Nanobody variants against a bacterial putative restriction endonuclease domain-containing protein

The surface covered by this nanobody, on a bacterial putative restriction endonuclease domain-containing protein, consisted mostly of helices and loops. It presented small nonpolar patches of proline, alanine and isoleucine among polar and charged side chains.

Target sequence: MNWQQICEDPQLRNLPYKIELNETGQLIMTPARLIHGAYQARIVRILAKILPSGECITECAINTPKGTKVADVAWFSSQRWEQVKAQYESPIAPEICVEILSPSNSKVEINTKKRLYFAAGAEEVWTCDEQGKLSFWNQTGELEQSGLAHGFPERID

Starting nanobody: EVQLVESGGGVVQPGGSLRLSCAASGFTFSDYVMSWVRQAPGKGPEWVSRIQFNGAFTYYADSVKGRFTISRDNSKNTLYLQMNSLRPEDTALYYCARWVYIQDPRDSSSQGTLVTVSS

The predicted pose of the binder on its target:
């Protein structure tokens, strides 16, 4: 399957699952928790205040060599957004990719996503744990704070 | 060890063409968005072009649109830049780079190839 087919399938709409594709086109479905949606909404609200230009979106599909990966929250500069907005999935990463962690996420899975997002041009990749604690990375390593979203809090609970 | 080795530079008259190549090794080339960056004498680095990991999406700086074409062959781990209708202002050292945003868009694994456009 490809991402356009996923987006156009009415049987996949409004499911309480995060949907991704692996490199062979198989569906990967992850159950959504209530707190996951709450953290998505909080991160979007704070990002929109700090970075009012550009586009902040949820469930950002990114085409990677390992399939379609979905960042839970994304921020695109206006320049990148104009390049990608017509596509069913983004051919490049947004500048900021956020993964909200759940018990089902392995360290290997998260590290793989970070590598793929950076290889696709992400500037920062963030994680938000189950307690609402943010961690920030760039290509060279972990950061004490975001360089792009100045003043973004380390906790959002 | 990551290596990016550019070739195909040289001296060309205005209006001429050159094709640059970049041989990549030491990393999974097909995972990366790749770019060309140039640095003219006495100036800072300037982004030129970008290409998606599979070649399906390309993007160009306004100064080169319609004249330059980026391409890649993932089976040969090679990035290309076809440069047509060259102008004196295209004179620069051209670098192949992994597109990982940092303050300097150049890749430290690249040494560049010199393009001189002069009459």
């Amino acid at each position: 399957m490809n991402w356009q087919q996923i987006c156009e399938d009415p049987q996949l709409r409004n499911l309480p699952y995060k949907i991704e594709l692996n490199e062979t086109g198989q569906l990967i479905m992850t159950p959504a928790r209530l707190i996951h949606g709450a953290y998505q909404a909080r991160i979007v609200r704070i990002l929109a205040k700090i970075l009012p230009s550009g586009e902040c979106i949820t469930e950002c599909a990114i085409n990677t060599p390992k399939g379609t990966k979905v960042a839970d929250v994304a921020w695109f500069s206006s320049q990148r957004w104009e390049q990608v907005k017509a596509q069913y999935e983004s051919p490049i990463a947004p500048e900021i990719c956020v993964e909200i962690l759940s018990p089902s996420n392995s360290k290997v899975e998260i590290n793989t996503k970070k590598r793929l997002y950076f290889a696709a041009g992400a500037e920062e990749v963030w994680t938000c744990d189950e307690q609402g604690k943010l961690s920030f990375w760039n290509q060279t390593g972990e950061l004490e704070q975001s360089g792009l979203a100045h003043g973004f809090p380390e906790r959002i609970d | 060890e990551v290596q990016l080795v550019e070739s195909g530079g040289g001296v060309v008259q205005p209006g001429g063409s050159l094709r640059l190549s970049c041989a990549a090794s030491g990393f999974t080339f097909s995972d990366y968005v790749m770019s060309w960056v140039r640095q003219a004498p006495g100036k800072g680095p300037e982004w030129v072009s970008r290409i998606q990991f599979n070649g399906a999406f390309t993007y160009y700086a306004d100064s080169v649109k319609g004249r330059f074409t980026i391409s890649r062959d993932n089976s040969k781990n090679t990035l290309y830049l076809q440069m047509n209708s060259l102008r004196p202002e295209d004179t620069a050292l051209y670098y192949c780079a992994r597109w990982v945003y940092i303050q300097d868009p150049r890749d430290s694994s690249s040494q560049g190839t010199l393009v001189t456009v002069s009459s």

Every structure and outcome described here was computed, not measured. Residues are numbered sequentially along each chain, not by an antibody scheme. Each variant was made from and compared with the baseline, the best design up to that point. Mutated residues always belong to the binder.

1. The first variant put serine in place of Val33 and aspartate in place of Val100. Val33 had touched target Ala120 and shared a backbone hydrogen bond with Ala119; Val100 had touched target Gln139. Introducing both was predicted to lower binding sharply. No reliable complex emerged, perhaps because polar groups replaced nonpolar contacts.

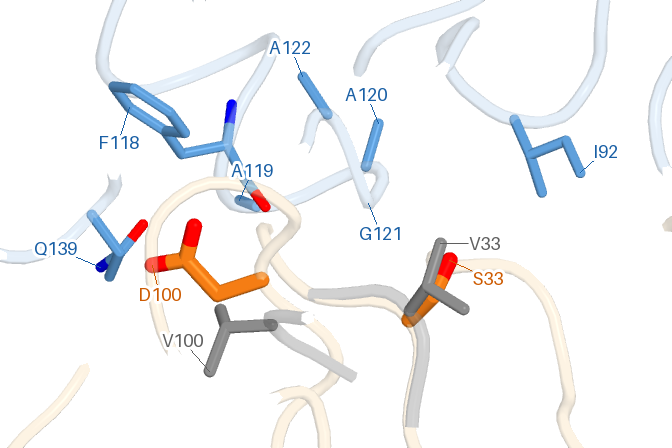
Ser33 and Asp100 overlaid on the baseline pose near target Ala119, Ala120 and Gln139, with old side chains gray, new ones orange and target residues blue. Throughout, dashed lines are the polar contacts of just the one model drawn; only those that persist from model to model count as bonds in the text.

2. Tyrosine went in place of both Phe53, which lay against target Asn63, Thr64 and Pro65, and Asn54, which grazed Asn63. Relative to the baseline, predicted affinity fell steeply. The binder's placement became uncertain, and neither mutation could be blamed separately.

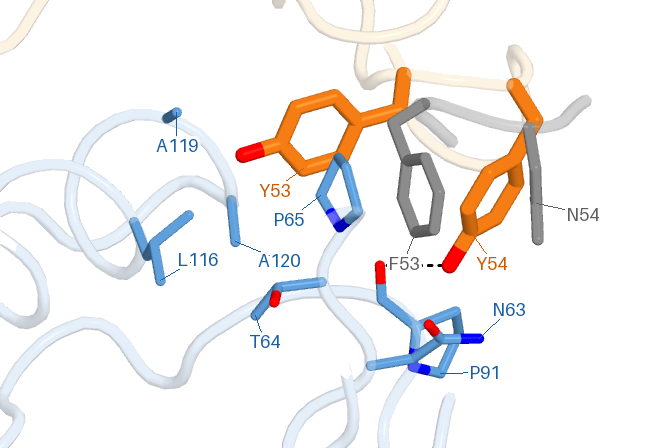
Tyrosines in place of Phe53 and Asn54, near target Asn63, Thr64 and Pro65.

3. Tyrosine in place of Phe53 was tried alone, at the same target patch. It greatly weakened modelled binding. No convincing pose remained, suggesting that this background accommodated the added hydroxyl poorly.

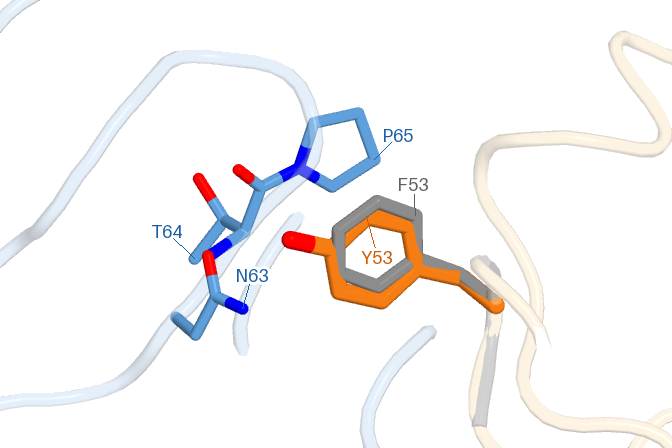
Tyr53 overlaid on the baseline pose beside target Asn63, Thr64 and Pro65.

4. This variant had phenylalanine in place of Gln52, which touched target Pro91, and isoleucine in place of Phe53, on the Asn63–Pro65 stretch. Once both were introduced, the predicted interaction weakened severely. Without a dependable structure, contacts could not explain why.

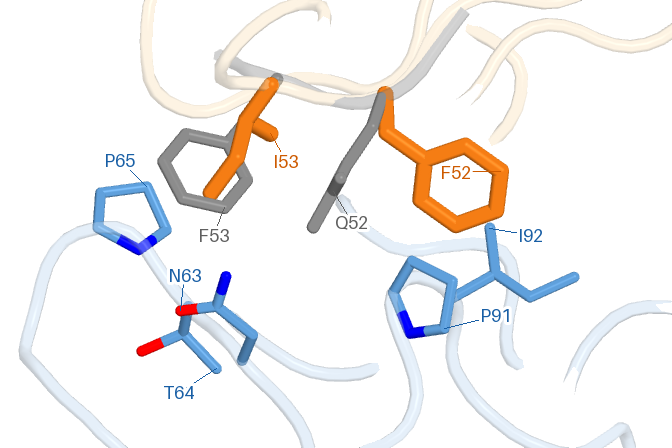
Phe52 and Ile53 overlaid on the baseline pose near target Asn63, Pro65 and Pro91.

5. Tyrosine in place of Phe53 was paired with tyrosine in place of Trp99. The old rings had covered target Asn63–Pro65 and target Arg80, Ile92, Ala120 and Gly121, respectively. The pair was classed as strongly affinity-enhancing in prediction and became the baseline. Tyr53 kept the old packing and hydrogen-bonded to target Asn63, while Tyr99 met target Phe118 and Gln139. Binder Val33 and Arg50 reached target Ile92, although Arg50 also approached the target's like-charged Arg80. Since Tyr53 alone had fared badly, its value apparently depended on its surroundings; the smaller ring at 99 may have let the binder settle differently.

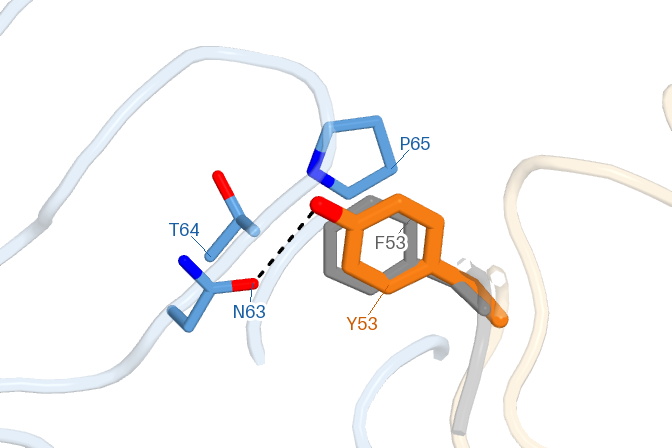
Tyrosine in place of Phe53, beside target Asn63, Thr64 and Pro65.

6. Lysine went in place of Tyr32, which rested on target Ala119, and arginine in place of Tyr53, the partner of target Asn63. With these present, the binder was expected to bind far worse. No trustworthy pose was found. Losing two rings and adding positive charge near target Arg115 might both have contributed.

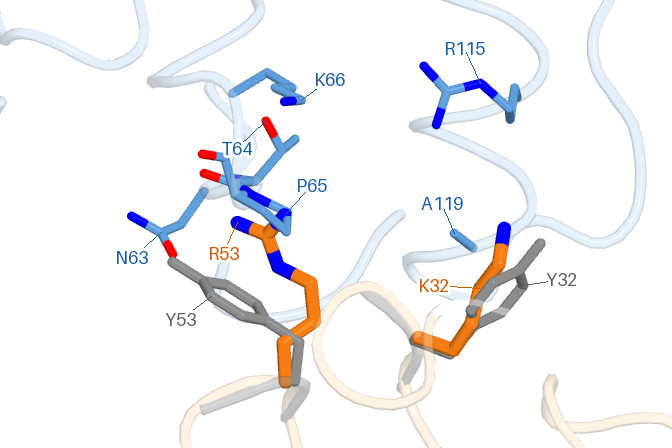
Lys32 and Arg53 overlaid on the baseline pose near target Asn63, Lys66, Arg115 and Ala119.

7. Arginine in place of Asp31 changed a residue touching target Pro65. Introducing it was predicted to lower binding drastically, and left no credible complex. Asp31 had formed a salt bridge with target Arg115 in the starting design, so charge repulsion was a likely cause.

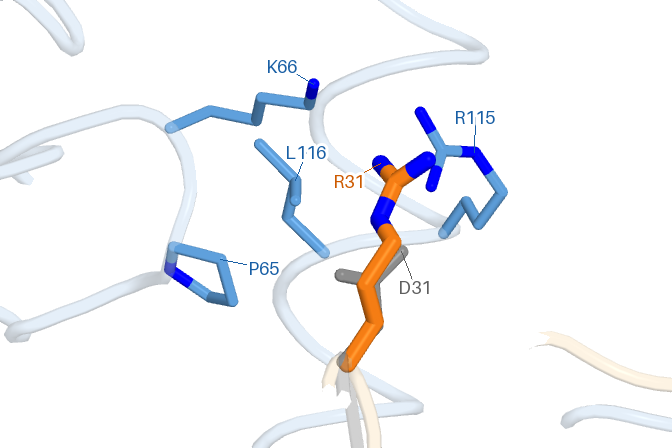
Arg31 overlaid on the baseline pose near target Pro65, Lys66 and Arg115.

8. Serine went in place of Tyr32, on target Ala119, and valine in place of Ile102, which touched target Glu123 and hydrogen-bonded to it through the backbone. Against the baseline, computed affinity dropped greatly. The pose was unresolved. Both variants lacking Tyr32 fared badly, hinting that its ring mattered, though neither isolated it.

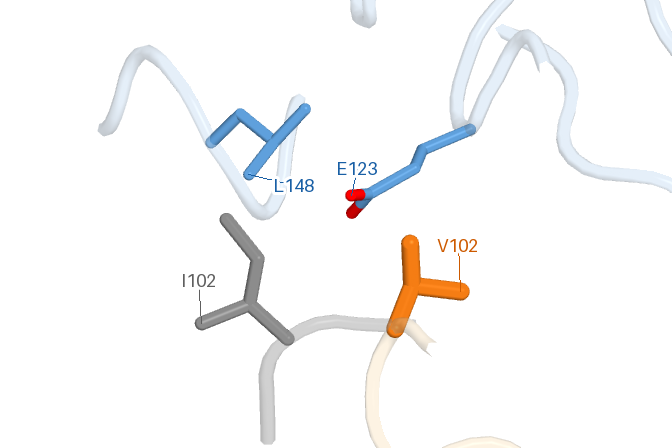
Val102 overlaid on the baseline pose near target Glu123 and Leu148.

9. Leucine in place of Val33 accompanied tryptophan in place of Tyr99. The valine had contacted target Ile92, Ala119 and Ala120, the tyrosine Phe118 and Gln139. Together the mutations weakened predicted binding. Leu33 kept the valine's contacts, but Trp99 reached only target Gln139, and binder Arg50 left target Ile92. The extra bulk may have prevented close seating.

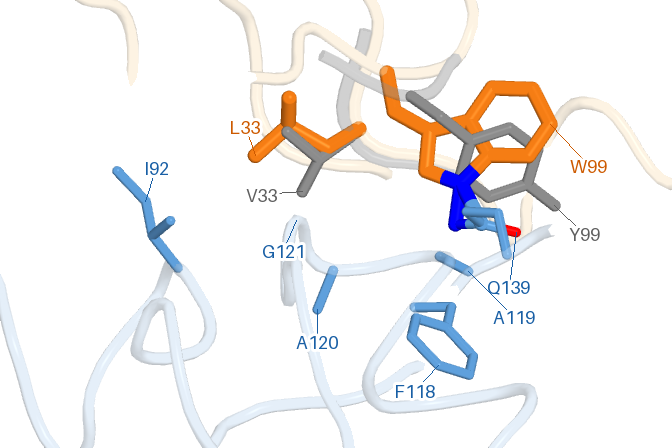
The mutations to Leu33 and Trp99, near target Ile92, Phe118, Ala120 and Gln139.

10. Tyrosine went in place of Arg50, which touched target Ile92 near Arg80, and lysine in place of Ile102, the partner of target Glu123. Once both were introduced, the modelled interaction strengthened, giving a new baseline. Tyr50 kept the Ile92 contact and hydrogen-bonded to target Gln83; Lys102 touched Glu123 without the backbone bond. The binder shifted, moving its Tyr99 from target Phe118 and Gln139 to Arg80 and Ile92. Relief of repulsion from Arg80 plausibly helped.

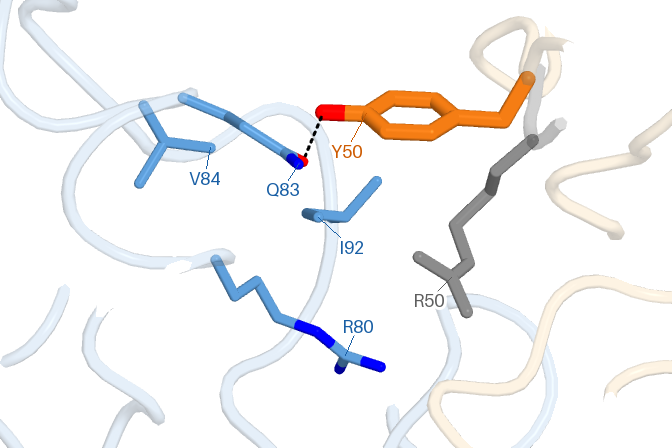
Tyrosine in place of Arg50, near target Arg80, Gln83 and Ile92.

11. Glutamate in place of Tyr99 removed the ring lying against target Arg80 and Ile92. The prediction classed it as roughly affinity-neutral, and the baseline stood. Glu99 made no lasting contact, but gains elsewhere may have compensated: binder Val100 touched target Arg80, binder Tyr101 hydrogen-bonded to target Gln83, and binder Lys102 formed a salt bridge with target Glu123.

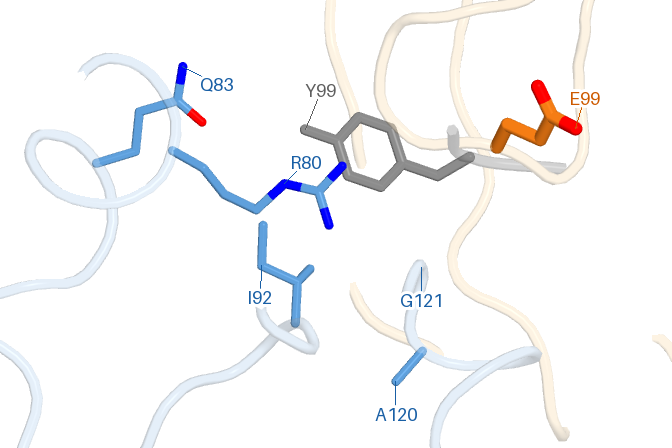
Glutamate in place of Tyr99, near target Arg80, Gln83 and Ile92.

12. Glycine went in place of Tyr101, which leaned on target Ser77 and Glu95. With this mutation the binder was expected to bind better, and it was carried forward. Gly101 only brushed target Arg80, Gly121 and Glu123, but binder Tyr99 gained a hydrogen bond to Arg80. Less bulk or greater backbone freedom probably let the loop position Tyr99 better.

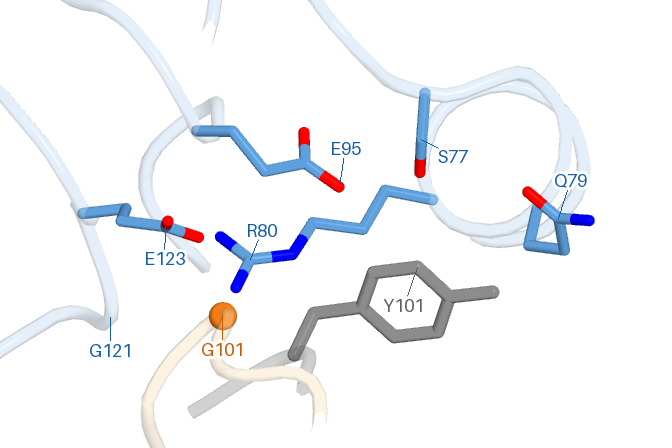
Glycine in place of Tyr101, near target Ser77, Arg80 and Glu95.

13. Isoleucine in place of Phe57 replaced a ring spanning target Gln87 and Pro91. Introducing it lowered predicted binding. Ile57 touched only Pro91, and binder Tyr99 lost its hydrogen bond to target Arg80. The smaller, branched side chain apparently could not cover both loop residues.

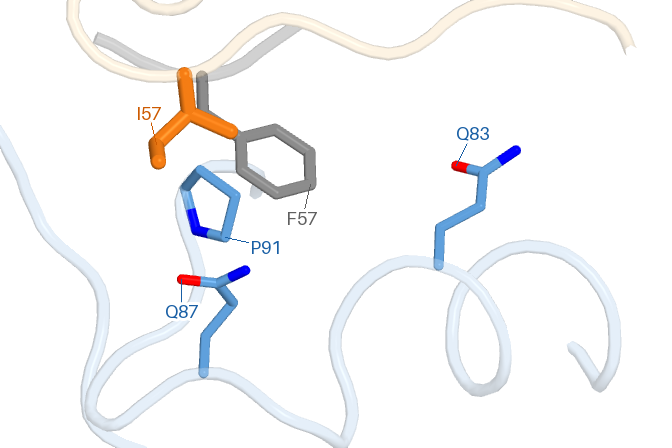
Isoleucine in place of Phe57, near target Gln83, Gln87 and Pro91.

14. Arginine returned in place of Tyr50, which lay against target Gln83 and Ile92 and hydrogen-bonded to the former. Compared with the baseline, computed affinity was much lower. Arg50 kept the hydrogen bond but lost the packing, suggesting that the uncharged ring supplied much of tyrosine's advantage.

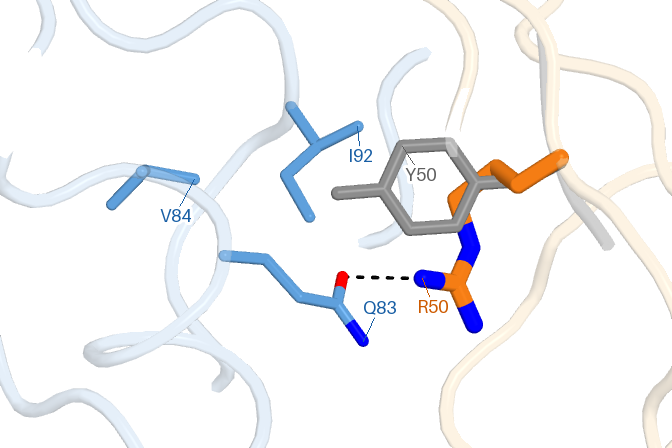
Arginine in place of Tyr50, near target Gln83, Val84 and Ile92.

15. Isoleucine went in place of both Phe57, on target Gln87 and Pro91, and Tyr99, on target Arg80, Ile92 and Gly121. This greatly weakened predicted binding. Contacts with Gln87 and Ile92 disappeared at these positions, as did the hydrogen bonds from binder residues 99 and 50 to target Arg80 and Gln83. The loss exceeded that from Ile57 alone. Because glutamate had earlier been tolerated at 99, isoleucine may have hurt by disturbing neighboring contacts without compensation.

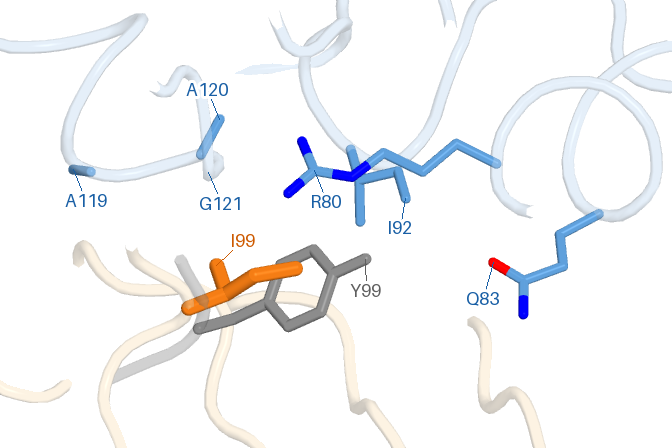
Isoleucine in place of Tyr99, near target Arg80, Ile92 and Gly121.

16. Glutamate in place of Asp31 came with serine in place of Gln52. Asp31 had touched target Pro65 and paired with Arg115; Gln52 had hydrogen-bonded to target Asn63 and touched Pro91. Once both were introduced, the modelled interaction weakened. Glu31 preserved the packing and salt bridge, whereas Ser52 merely skimmed Pro91, making its shortness the likelier cause. Binder Tyr99 also lost its hydrogen bond to target Arg80.

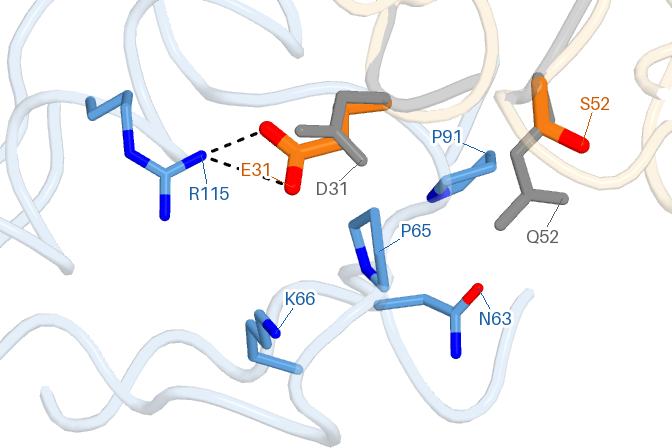
The mutations to Glu31 and Ser52, near target Asn63, Pro91 and Arg115.

17. Tyrosine went in place of Gln52 and aspartate in place of Tyr53. Both old residues had hydrogen-bonded to target Asn63, and Tyr53 also to the backbone of target Thr64. With this pair, the binder was expected to bind much worse. It had no well-defined pose, possibly because that polar network and the ring's packing were disrupted together.

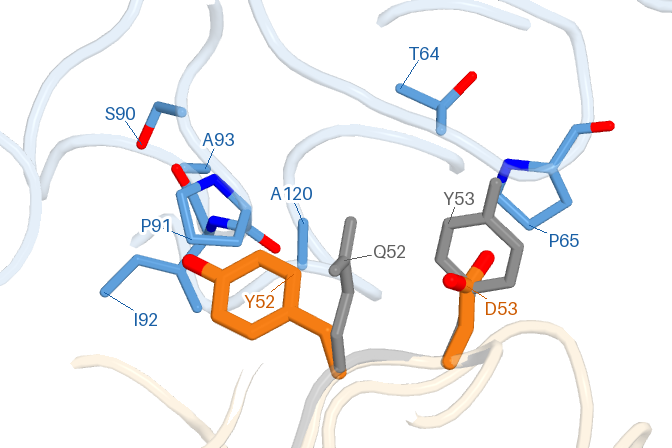
Tyr52 and Asp53 overlaid on the baseline pose near target Thr64, Pro65 and Pro91.

The best design was variant 12, with a confidently modelled interface and far better predicted binding than the start. It carried tyrosine in place of Arg50, Phe53 and Trp99, glycine in place of Tyr101, and lysine in place of Ile102.

Final nanobody: EVQLVESGGGVVQPGGSLRLSCAASGFTFSDYVMSWVRQAPGKGPEWVSYIQYNGAFTYYADSVKGRFTISRDNSKNTLYLQMNSLRPEDTALYYCARYVGKQDPRDSSSQGTLVTVSS

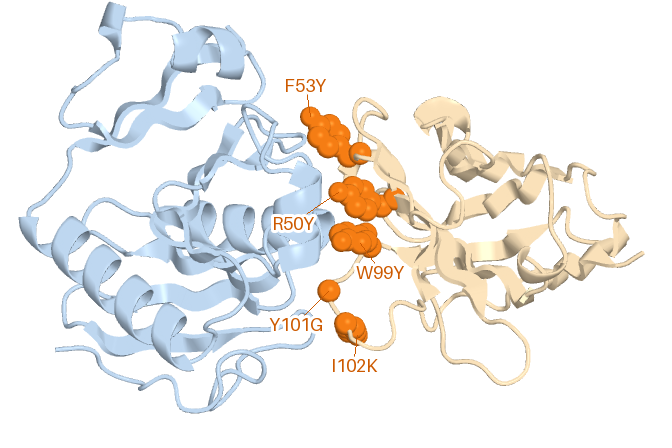
The final complex, with the target pale blue, the binder pale orange and side chains differing from the start as orange spheres.

Overall, the predictions favored aromatic binder residues that combined packing with hydrogen bonds: Tyr50 at target Gln83 and Ile92, Tyr53 along target Asn63–Pro65, and Tyr99 at target Arg80 and Ile92. Positions 53 and 99 depended on context, and tyrosine at 53 was favored only alongside a change at 99. The preferred binder also had an acidic residue at 31 facing target Arg115, glutamine at 52 reaching target Asn63, a ring at 57 over target Gln87 and Pro91, and glycine at 101. Binder Tyr32 and Val33 covered target Ala119 and Ala120, and binder Tyr59 touched target Gln83, though none was tested alone. The predictions disfavored arginine at 31 or 50, isoleucine at 57 (especially with another at 99), and every combination that removed the ring at 32 or 53.